# A helical minibinder against pyrroline-5-carboxylate reductase

The binder covered a surface built from an acidic loop and a second loop running into a short helix. The target was a pyrroline-5-carboxylate reductase catalytic N-terminal domain-containing protein from Alkalihalophilus. All structures and binding effects here came from computation, not experiment.

Target sequence: MVIIIGSGRLSKALLSQIKHDQVGVYGRNQKTVRELTSQYPFAVPVKKEELKKAEMMLVCLPKNAYEEFFTEHIHHLDEDVIIFHFATALLEKDVMPLVKGRTLLPCKLVGHAAQLLKDKDGLLAIPPECGHFKEKVQTLFPALRVELVSEEDVLAANKLATKETLKMLIQIETKAKEMKLSNQVIKQIQKQIAPGVVRGYLNNDLGGFAKSIIDELKSNS

Starting binder, 65 residues: MTIIEKVLKALRKERRKTFEILVEVVKMKRASSGEDGEVLQGIIDRLEQDLRIIEALIEKLKKLQ

Structure prediction before any mutation:
């Protein structure tokens, strides 16, 4: 049995992509679990007594919940369960002591869960030393890309993208205020121009205005 | 402890040992280049196959309980 632990944004993103006959969902908030599982005919709420049935356990908890969850449940889990952990900020060395000899598979999103839901696309990274699981992960998530990327590189990539994106947004806000643009204009250019330019750049689908700006930037490099 | 349980325990121990070796070979490959990298990749491929076989054997033996 495949069991997802948690009922938040990542759990929803994974349920939108998972291909399996039946998927259990376990979480502390029963209302949120029922709401989530009602959206997917193959998804069912499970109780803590059913966690022993997990052959694959997809841990979609925030990092600060890992210790409490495993302290309570680990001794009841099958010795051969494959524990998938998705928390970008936790490395294998931080989680391995909690799983008491069970197989631990880092399986991290290079990206953003809410964006994955919108795009119906994403990249799951597993460490190179876990390459024997690549086919199993790809079978669970047939529409996602599965690549061998170290946990440290995933963390570094997600941090880089987040930091540079926030810098860009802050720079736009600062410069637009110097131009005496209204807050409504500032929010609008951040909301629709920035993401639109990103998408156009990546898809080779920029309009003439944006192409002329690229030419100026390359000429001044 | 049953005979099946003794064999399962040995297979789980072998799975852990094989994975520990695989981790070290992956580290060696990342530090290598050229022909050495290709040899190490061949060793990685074999260790990965061994792990898949061990996991399949564990699964089959658990069904006999």
């Amino acid at each position: 049995m495949v069991i997802i632990i948690g009922s938040g944004r990542l759990s929803k993103a994974l349920l939108s992509q998972i291909k399996h006959d039946q998927v259990g969902v376990y979480g502390r908030n029963q209302k949120t679990v029922r709401e989530l599982t009602s959206q997917y005919p193959f998804a069912v709420p499970v109780k803590k007594e059913e966690l022993k049935k997990a052959e694959m356990m997809l841990v979609c908890l925030p990092k600060n919940a890992y210790e409490e969850f495993f302290t309570e449940h680990i001794h009841h889990l099958d010795e051969d369960v494959i524990i998938f952990h998705f928390a970008t900020a936790l490395l294998e060395k931080d989680v391995m002591p909690l799983v008491k000899g069970r197989t631990l598979l880092p399986c991290k999103l290079v990206g953003h869960a809410a964006q994955l839901l919108k795009d119906k696309d994403g990249l799951l990274a597993i460490p190179p030393e876990c390459g024997h699981f690549k086919e199993k992960v790809q079978t669970l998530f047939p529409a996602l890309r599965v690549e061998l990327v170290s946990e440290e590189d995933v963390l570094a990539a997600n941090k880089l993208a987040t930091k540079e994106t926030l810098k860009m947004l802050i720079q736009i806000e600062t410069k637009a205020k110097e131009m005496k643009l209204s807050n409504q204009v500032i929010k609008q250019i951040q909301k629709q121009i920035a993401p639109g330019v990103v998408r156009g750049y990546l898809n080779n689908d920029l309009g003439g205005f944006a192409k002329s700006i690229i030419d100026e930037l390359k000429s001044n490099s | 402890m049953t005979i099946i349980e003794k064999v399962l325990k040995a297979l789980r121990k072998e799975r852990r040992k094989t994975f520990e070796i695989l981790v070290e070979v992956v580290k060696m490959k990342r530090a290598s280049s050229g022909e050495d990298g290709e040899v190490l990749q061949g060793i990685i491929d074999r260790l990965e196959q061994d792990l898949r076989i061990i996991e399949a054997l564990i699964e089959k033996l658990k069904k006999l309980q």

At the acidic loop, the binder's Arg12, Arg15 and Lys62 formed salt bridges across the target's Asp78, Glu79 and Asp80. Farther along, its first helix lay over the target's Pro128 to Cys130, and its second over Gly131 to Phe133. Each design introduced substitutions into the binder of the best design so far and was compared with it.

## The two ends of the interface

The first design changed arginine 12, which bridged to the target's Glu79 and Asp80, to phenylalanine. Predicted stability hardly moved, and the starting design stayed. The pose shifted, with Phe12 against Asp80, and the binder's Arg16 replaced its Arg15 as that aspartate's salt-bridge partner, perhaps offsetting the lost charge.

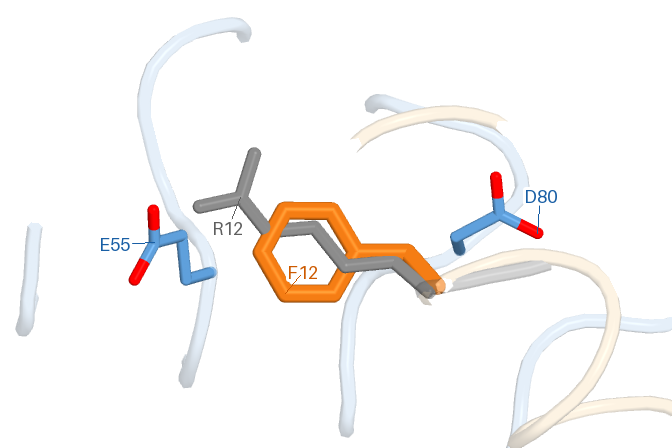
Arginine 12 (gray, overlaid on the new pose) to phenylalanine (orange), with the target's Glu55 and Asp80 (blue). The close-ups each come from a single predicted structure, whose polar contacts are dashed; the text goes by what most predictions agree on, which may be fewer bonds.

Glutamate 48, resting on the target's Gly131 and His132, was changed to tryptophan. This was predicted to stabilize the complex and became the best design so far. Trp48 kept both contacts, reached the target's Leu148 and hydrogen-bonded to the backbone of its Pro128. The indole probably suited this spot by offering both a broad nonpolar face and a hydrogen-bond donor.

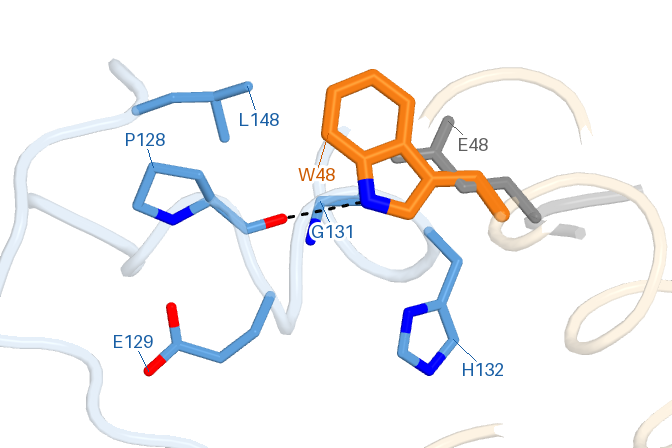
Glutamate 48 to tryptophan, with the target's Pro128, Gly131, His132 and Leu148.

## Along the first helix

Next, arginine 12, still paired with the target's Glu79 and Asp80, went to lysine. The substitution was predicted to destabilize the complex greatly. The binder could not be placed reliably, so there were no new contacts to read. Charge alone was apparently insufficient; arginine's broad guanidinium may span neighbouring carboxylates better.

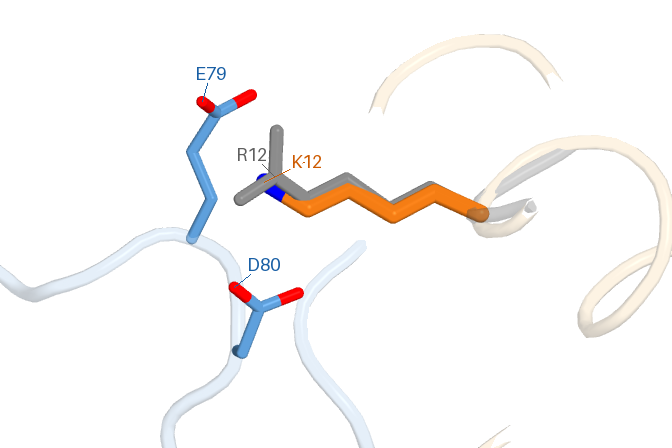
Arginine 12 to lysine, overlaid on the earlier pose beside the target's Glu79 and Asp80.

One design combined arginine 15 to alanine, valine 26 to proline and arginine 30 to phenylalanine. On the target, Arg15 had bridged to Asp80, Val26 had touched Pro128 and Glu129, and Arg30 had bonded to Ser150 and Asp153. Strong destabilization was predicted, with no dependable pose. Lost salt bridges or a proline-distorted helix could each have been responsible.

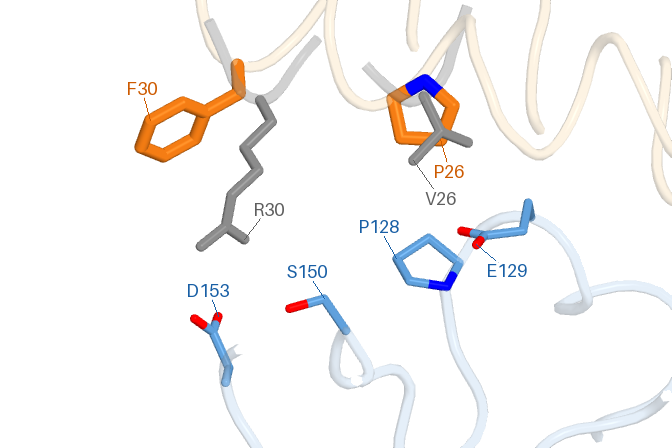
Arginine 30 to phenylalanine and valine 26 to proline, overlaid near the target's Pro128, Glu129, Ser150 and Asp153.

Arginine 12 to tyrosine again replaced the partner of the target's Glu79 and Asp80. It was predicted to destabilize the complex severely, leaving the pose uncertain. Losing the salt bridges probably mattered, although phenylalanine had been tolerated in the starting binder, where the pose shifted.

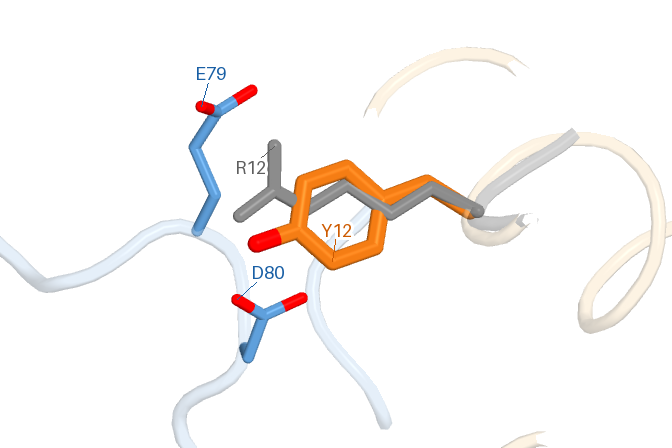
Arginine 12 to tyrosine, overlaid beside the target's Glu79 and Asp80.

Valine 26, against the target's Pro128 and Glu129, became methionine. The prediction was a large destabilization. No trustworthy pose emerged, but the longer side chain may have lacked room against the loop.

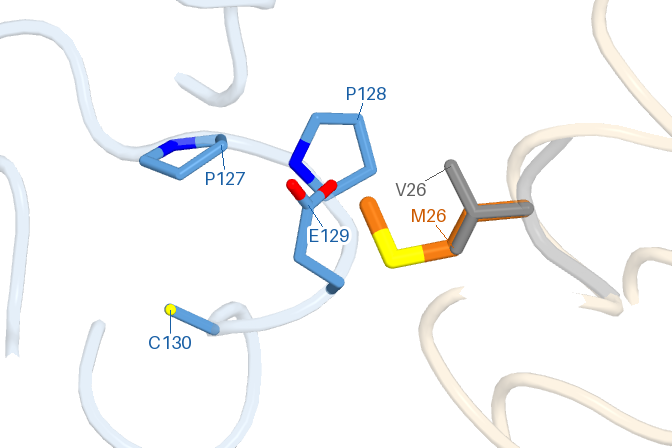
Valine 26 to methionine, overlaid against the target's Pro127 to Cys130.

## His132 and the acidic patches

Leucine 51, which leaned on the target's His132, was changed to isoleucine. This was predicted to destabilize the complex. Ile51 still met His132, but the binder's Ile58 lost contact with the target's Asp80. Branching nearer the backbone may have nudged the second helix.

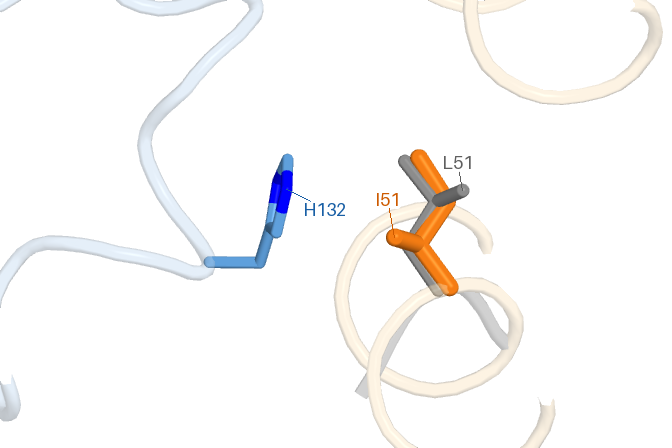
Leucine 51 to isoleucine, with the target's His132.

Then came arginine 12 to glutamate, arginine 30 to methionine and lysine 62 to asparagine. All had formed salt bridges with the target: Arg12 to Glu79 and Asp80, Arg30 to Asp153, and Lys62 to Asp78 and Asp80. Together they were predicted to destabilize the complex sharply, and placement was unreliable. Removing positive charges while bringing a carboxylate to the acidic loop was a plausible cause.

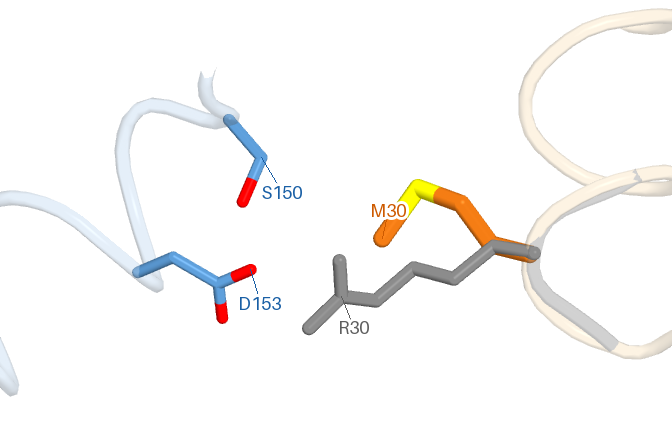
Arginine 30 to methionine, overlaid near the target's Ser150 and Asp153.

Glutamate 55, by now only grazing the target's Thr103 and Phe133, went to glutamine. Predicted stability was essentially unchanged, and the substitution was not kept. Gln55 merely brushed the target's Asp80, suggesting that neither side chain contributed much.

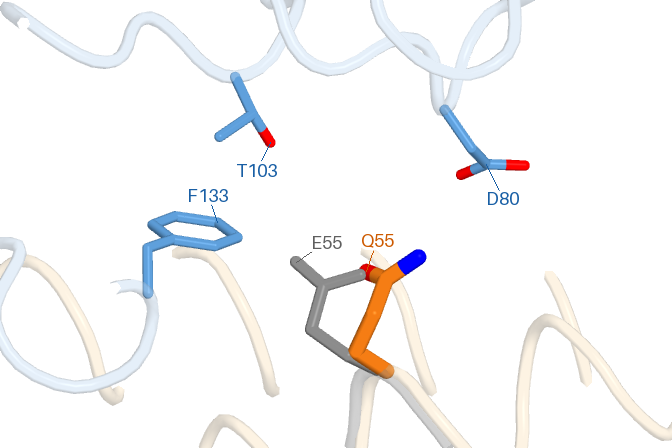
Glutamate 55 to glutamine, with the target's Asp80, Thr103 and Phe133.

Another design changed arginine 15 to lysine, phenylalanine 19 to methionine and lysine 62 to leucine. Arg15 and Lys62 had held the acidic loop, while Phe19 lay on the target's Glu129 and Cys130. The complex was predicted to be greatly destabilized, with no clear pose. Weaker charge pairing and the missing ring could both have contributed.

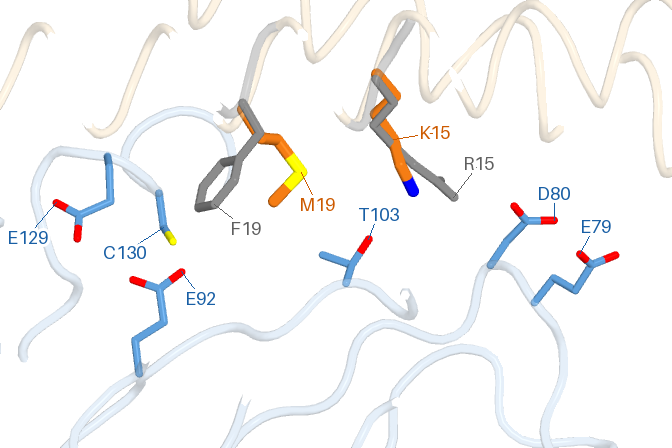
Phenylalanine 19 to methionine and arginine 15 to lysine, overlaid near the target's Asp80, Glu129 and Cys130.

Arginine 12 to lysine returned alongside arginine 52 to glutamate and glutamate 55 to phenylalanine. The original residues had met, respectively, the target's acidic loop, His132 and, lightly, Thr103 and Phe133. A large predicted destabilization followed, without a reliable pose. Lys12 had done as much alone, so the other substitutions could not be judged.

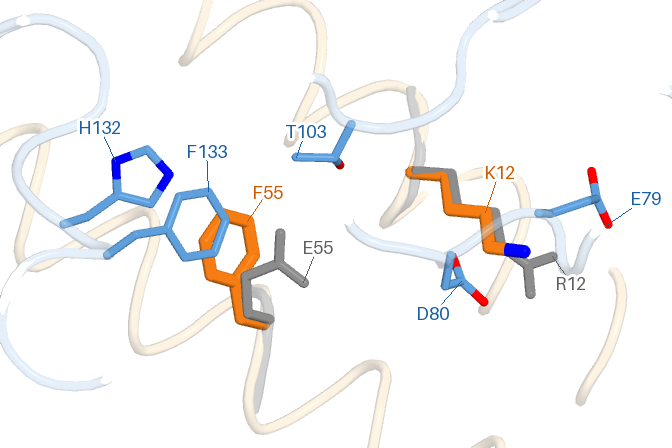
Arginine 12 to lysine and glutamate 55 to phenylalanine, overlaid near the target's Glu79, Asp80, Thr103 and Phe133.

Isoleucine 58, touching the target's Asp80, was shortened to valine. This was predicted to leave stability about the same and was not retained. Val58 scarcely reached Asp80, so that contact was probably dispensable.

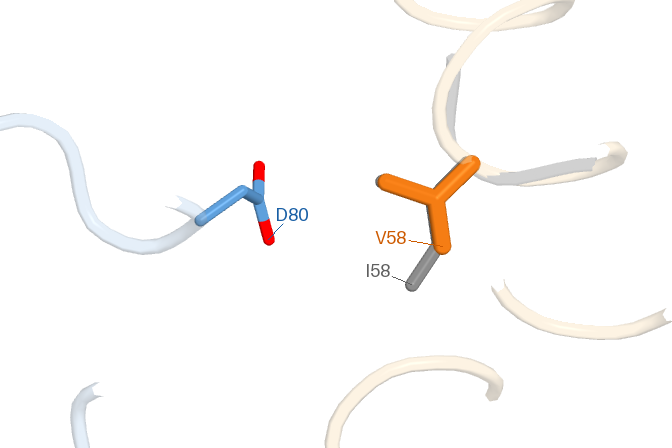
Isoleucine 58 to valine, with the target's Asp80.

Tryptophan 48 to valine, leucine 51 to glutamine and arginine 52 to aspartate altered the cluster around the target's His132. The combination was predicted to destabilize the complex heavily. Val48 and Gln51 still contacted His132, but Asp52 only skimmed it, and position 48 lost the target's Leu148 and the Pro128 hydrogen bond. Losing the indole likely mattered, though its share was not isolated.

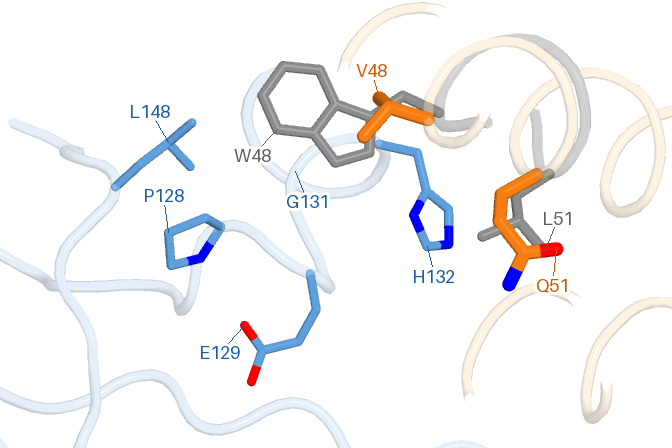
Tryptophan 48 to valine and leucine 51 to glutamine, with the target's Pro128, His132 and Leu148.

## The middle of the interface and its surroundings

Arginine 15 to histidine, phenylalanine 19 to tryptophan and arginine 52 to tyrosine came together. The old side chains had met the target's Asp80, Glu129 with Cys130, and His132, respectively. Severe destabilization was predicted, and the binder's position was unresolved. Mostly neutral histidine probably paired poorly with Asp80, and the larger rings may have crowded the interface.

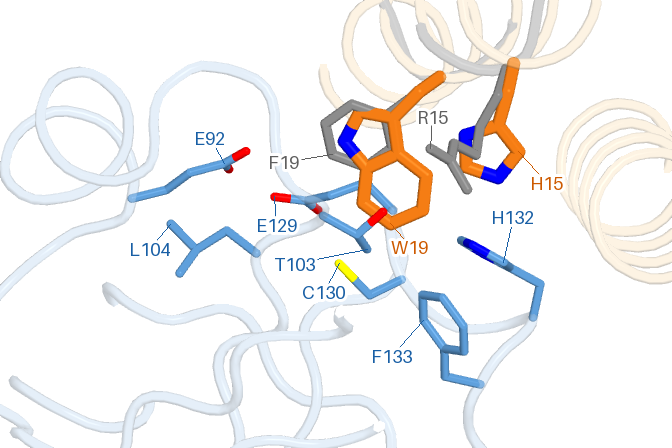
Phenylalanine 19 to tryptophan and arginine 15 to histidine, overlaid near the target's Glu92, Glu129, Cys130 and His132.

The next design changed arginine 52, on the target's His132, to isoleucine, and glutamate 55, just reaching its Thr103 and Phe133, to tyrosine. The pair was predicted to stabilize the complex and was carried forward. Ile52 stayed on His132, while Tyr55 settled against the target's Ile82, Thr103, His132 and Phe133 and hydrogen-bonded to Thr103. The ring plausibly filled underused space, though neither substitution was tested alone.

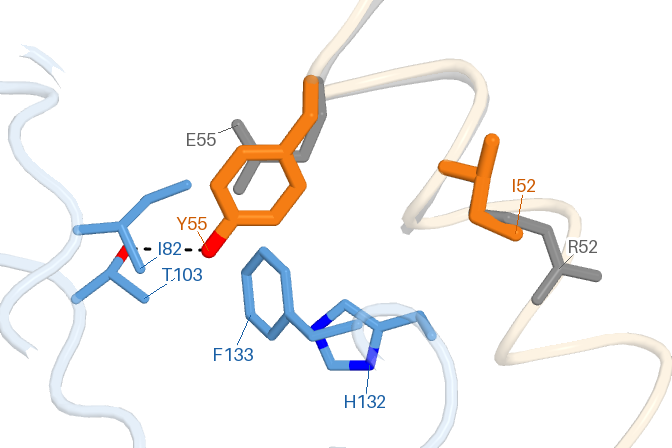
Glutamate 55 to tyrosine and arginine 52 to isoleucine, with the target's Ile82, Thr103, His132 and Phe133.

Phenylalanine 19 to tyrosine was combined with leucine 22 to threonine and glutamate 35 to lysine. Phe19 and Leu22 had touched the target's Glu129; Glu35 had no lasting partner on the target. Predicted to stabilize the complex, this became the best design so far. Tyr19 lay against the target's Glu92, Glu129 and Cys130 and hydrogen-bonded to Glu92, Thr22 stayed on Glu129, and Lys35 made no persistent contact. The new hydrogen bond was a likely contributor, but the effects could not be separated.

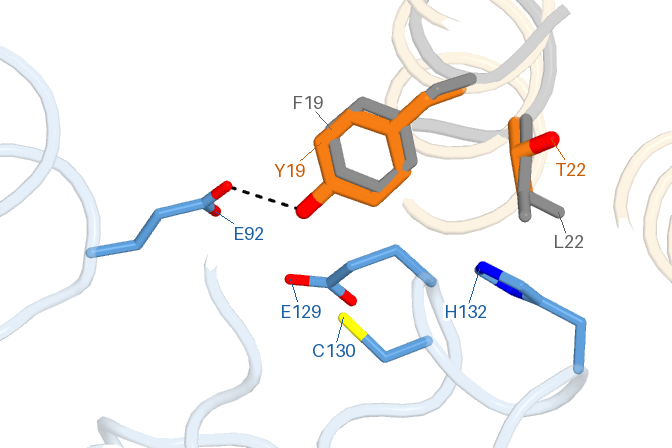
Phenylalanine 19 to tyrosine and leucine 22 to threonine, with the target's Glu92, Glu129 and Cys130.

Lysine 6 to arginine and leucine 57 to glutamine changed residues with no consistent target contact. No appreciable change in stability was predicted, and neither was kept. The binder's Tyr55 regained a lapsed contact with the target's Ile82, but both new side chains stayed off the interface, probably explaining the neutral result.

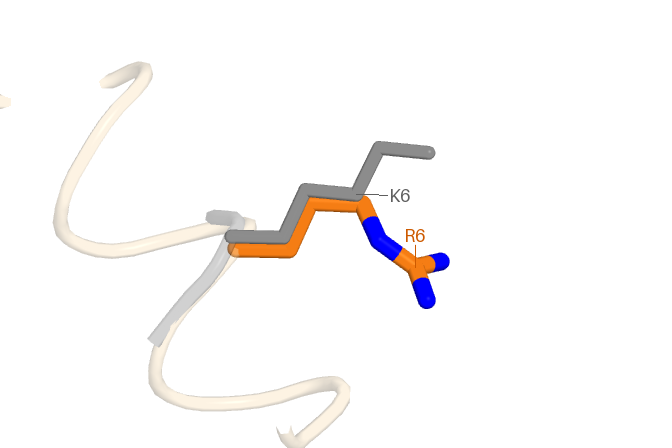
Lysine 6 to arginine, with no target residue near enough to draw.

## The interface as a whole

The best design overall carried Tyr19, Thr22, Lys35, Trp48, Ile52 and Tyr55, and was predicted to form a far more stable complex than the starting binder.

Final binder: MTIIEKVLKALRKERRKTYEITVEVVKMKRASSGKDGEVLQGIIDRLWQDLIIIYALIEKLKKLQ

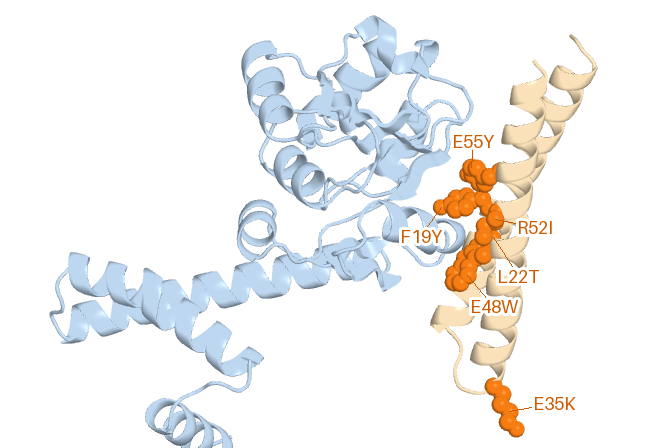
The final complex, with the target pale blue, the binder pale orange and substituted side chains as orange spheres.

The predictions favored positive charges facing the target's acids: the binder's Arg12, Arg15 and Lys62 at Asp78 to Asp80, and its Arg30 at Asp153. Only position 12 was tested alone, and there lysine could not replace arginine. Between these charges they favored aromatic side chains able to donate hydrogen bonds: Trp48 to the target's Pro128 backbone and, on the evidence of combined substitutions, Tyr55 to its Thr103 and Tyr19 to its Glu92. A compact valine suited binder position 26, while Leu51 and Ile52 provided nonpolar cover for the target's His132. The predictions argued against stripping several salt bridges, lengthening residue 26, putting isoleucine at 51, or making the cluster around His132 smaller and more polar.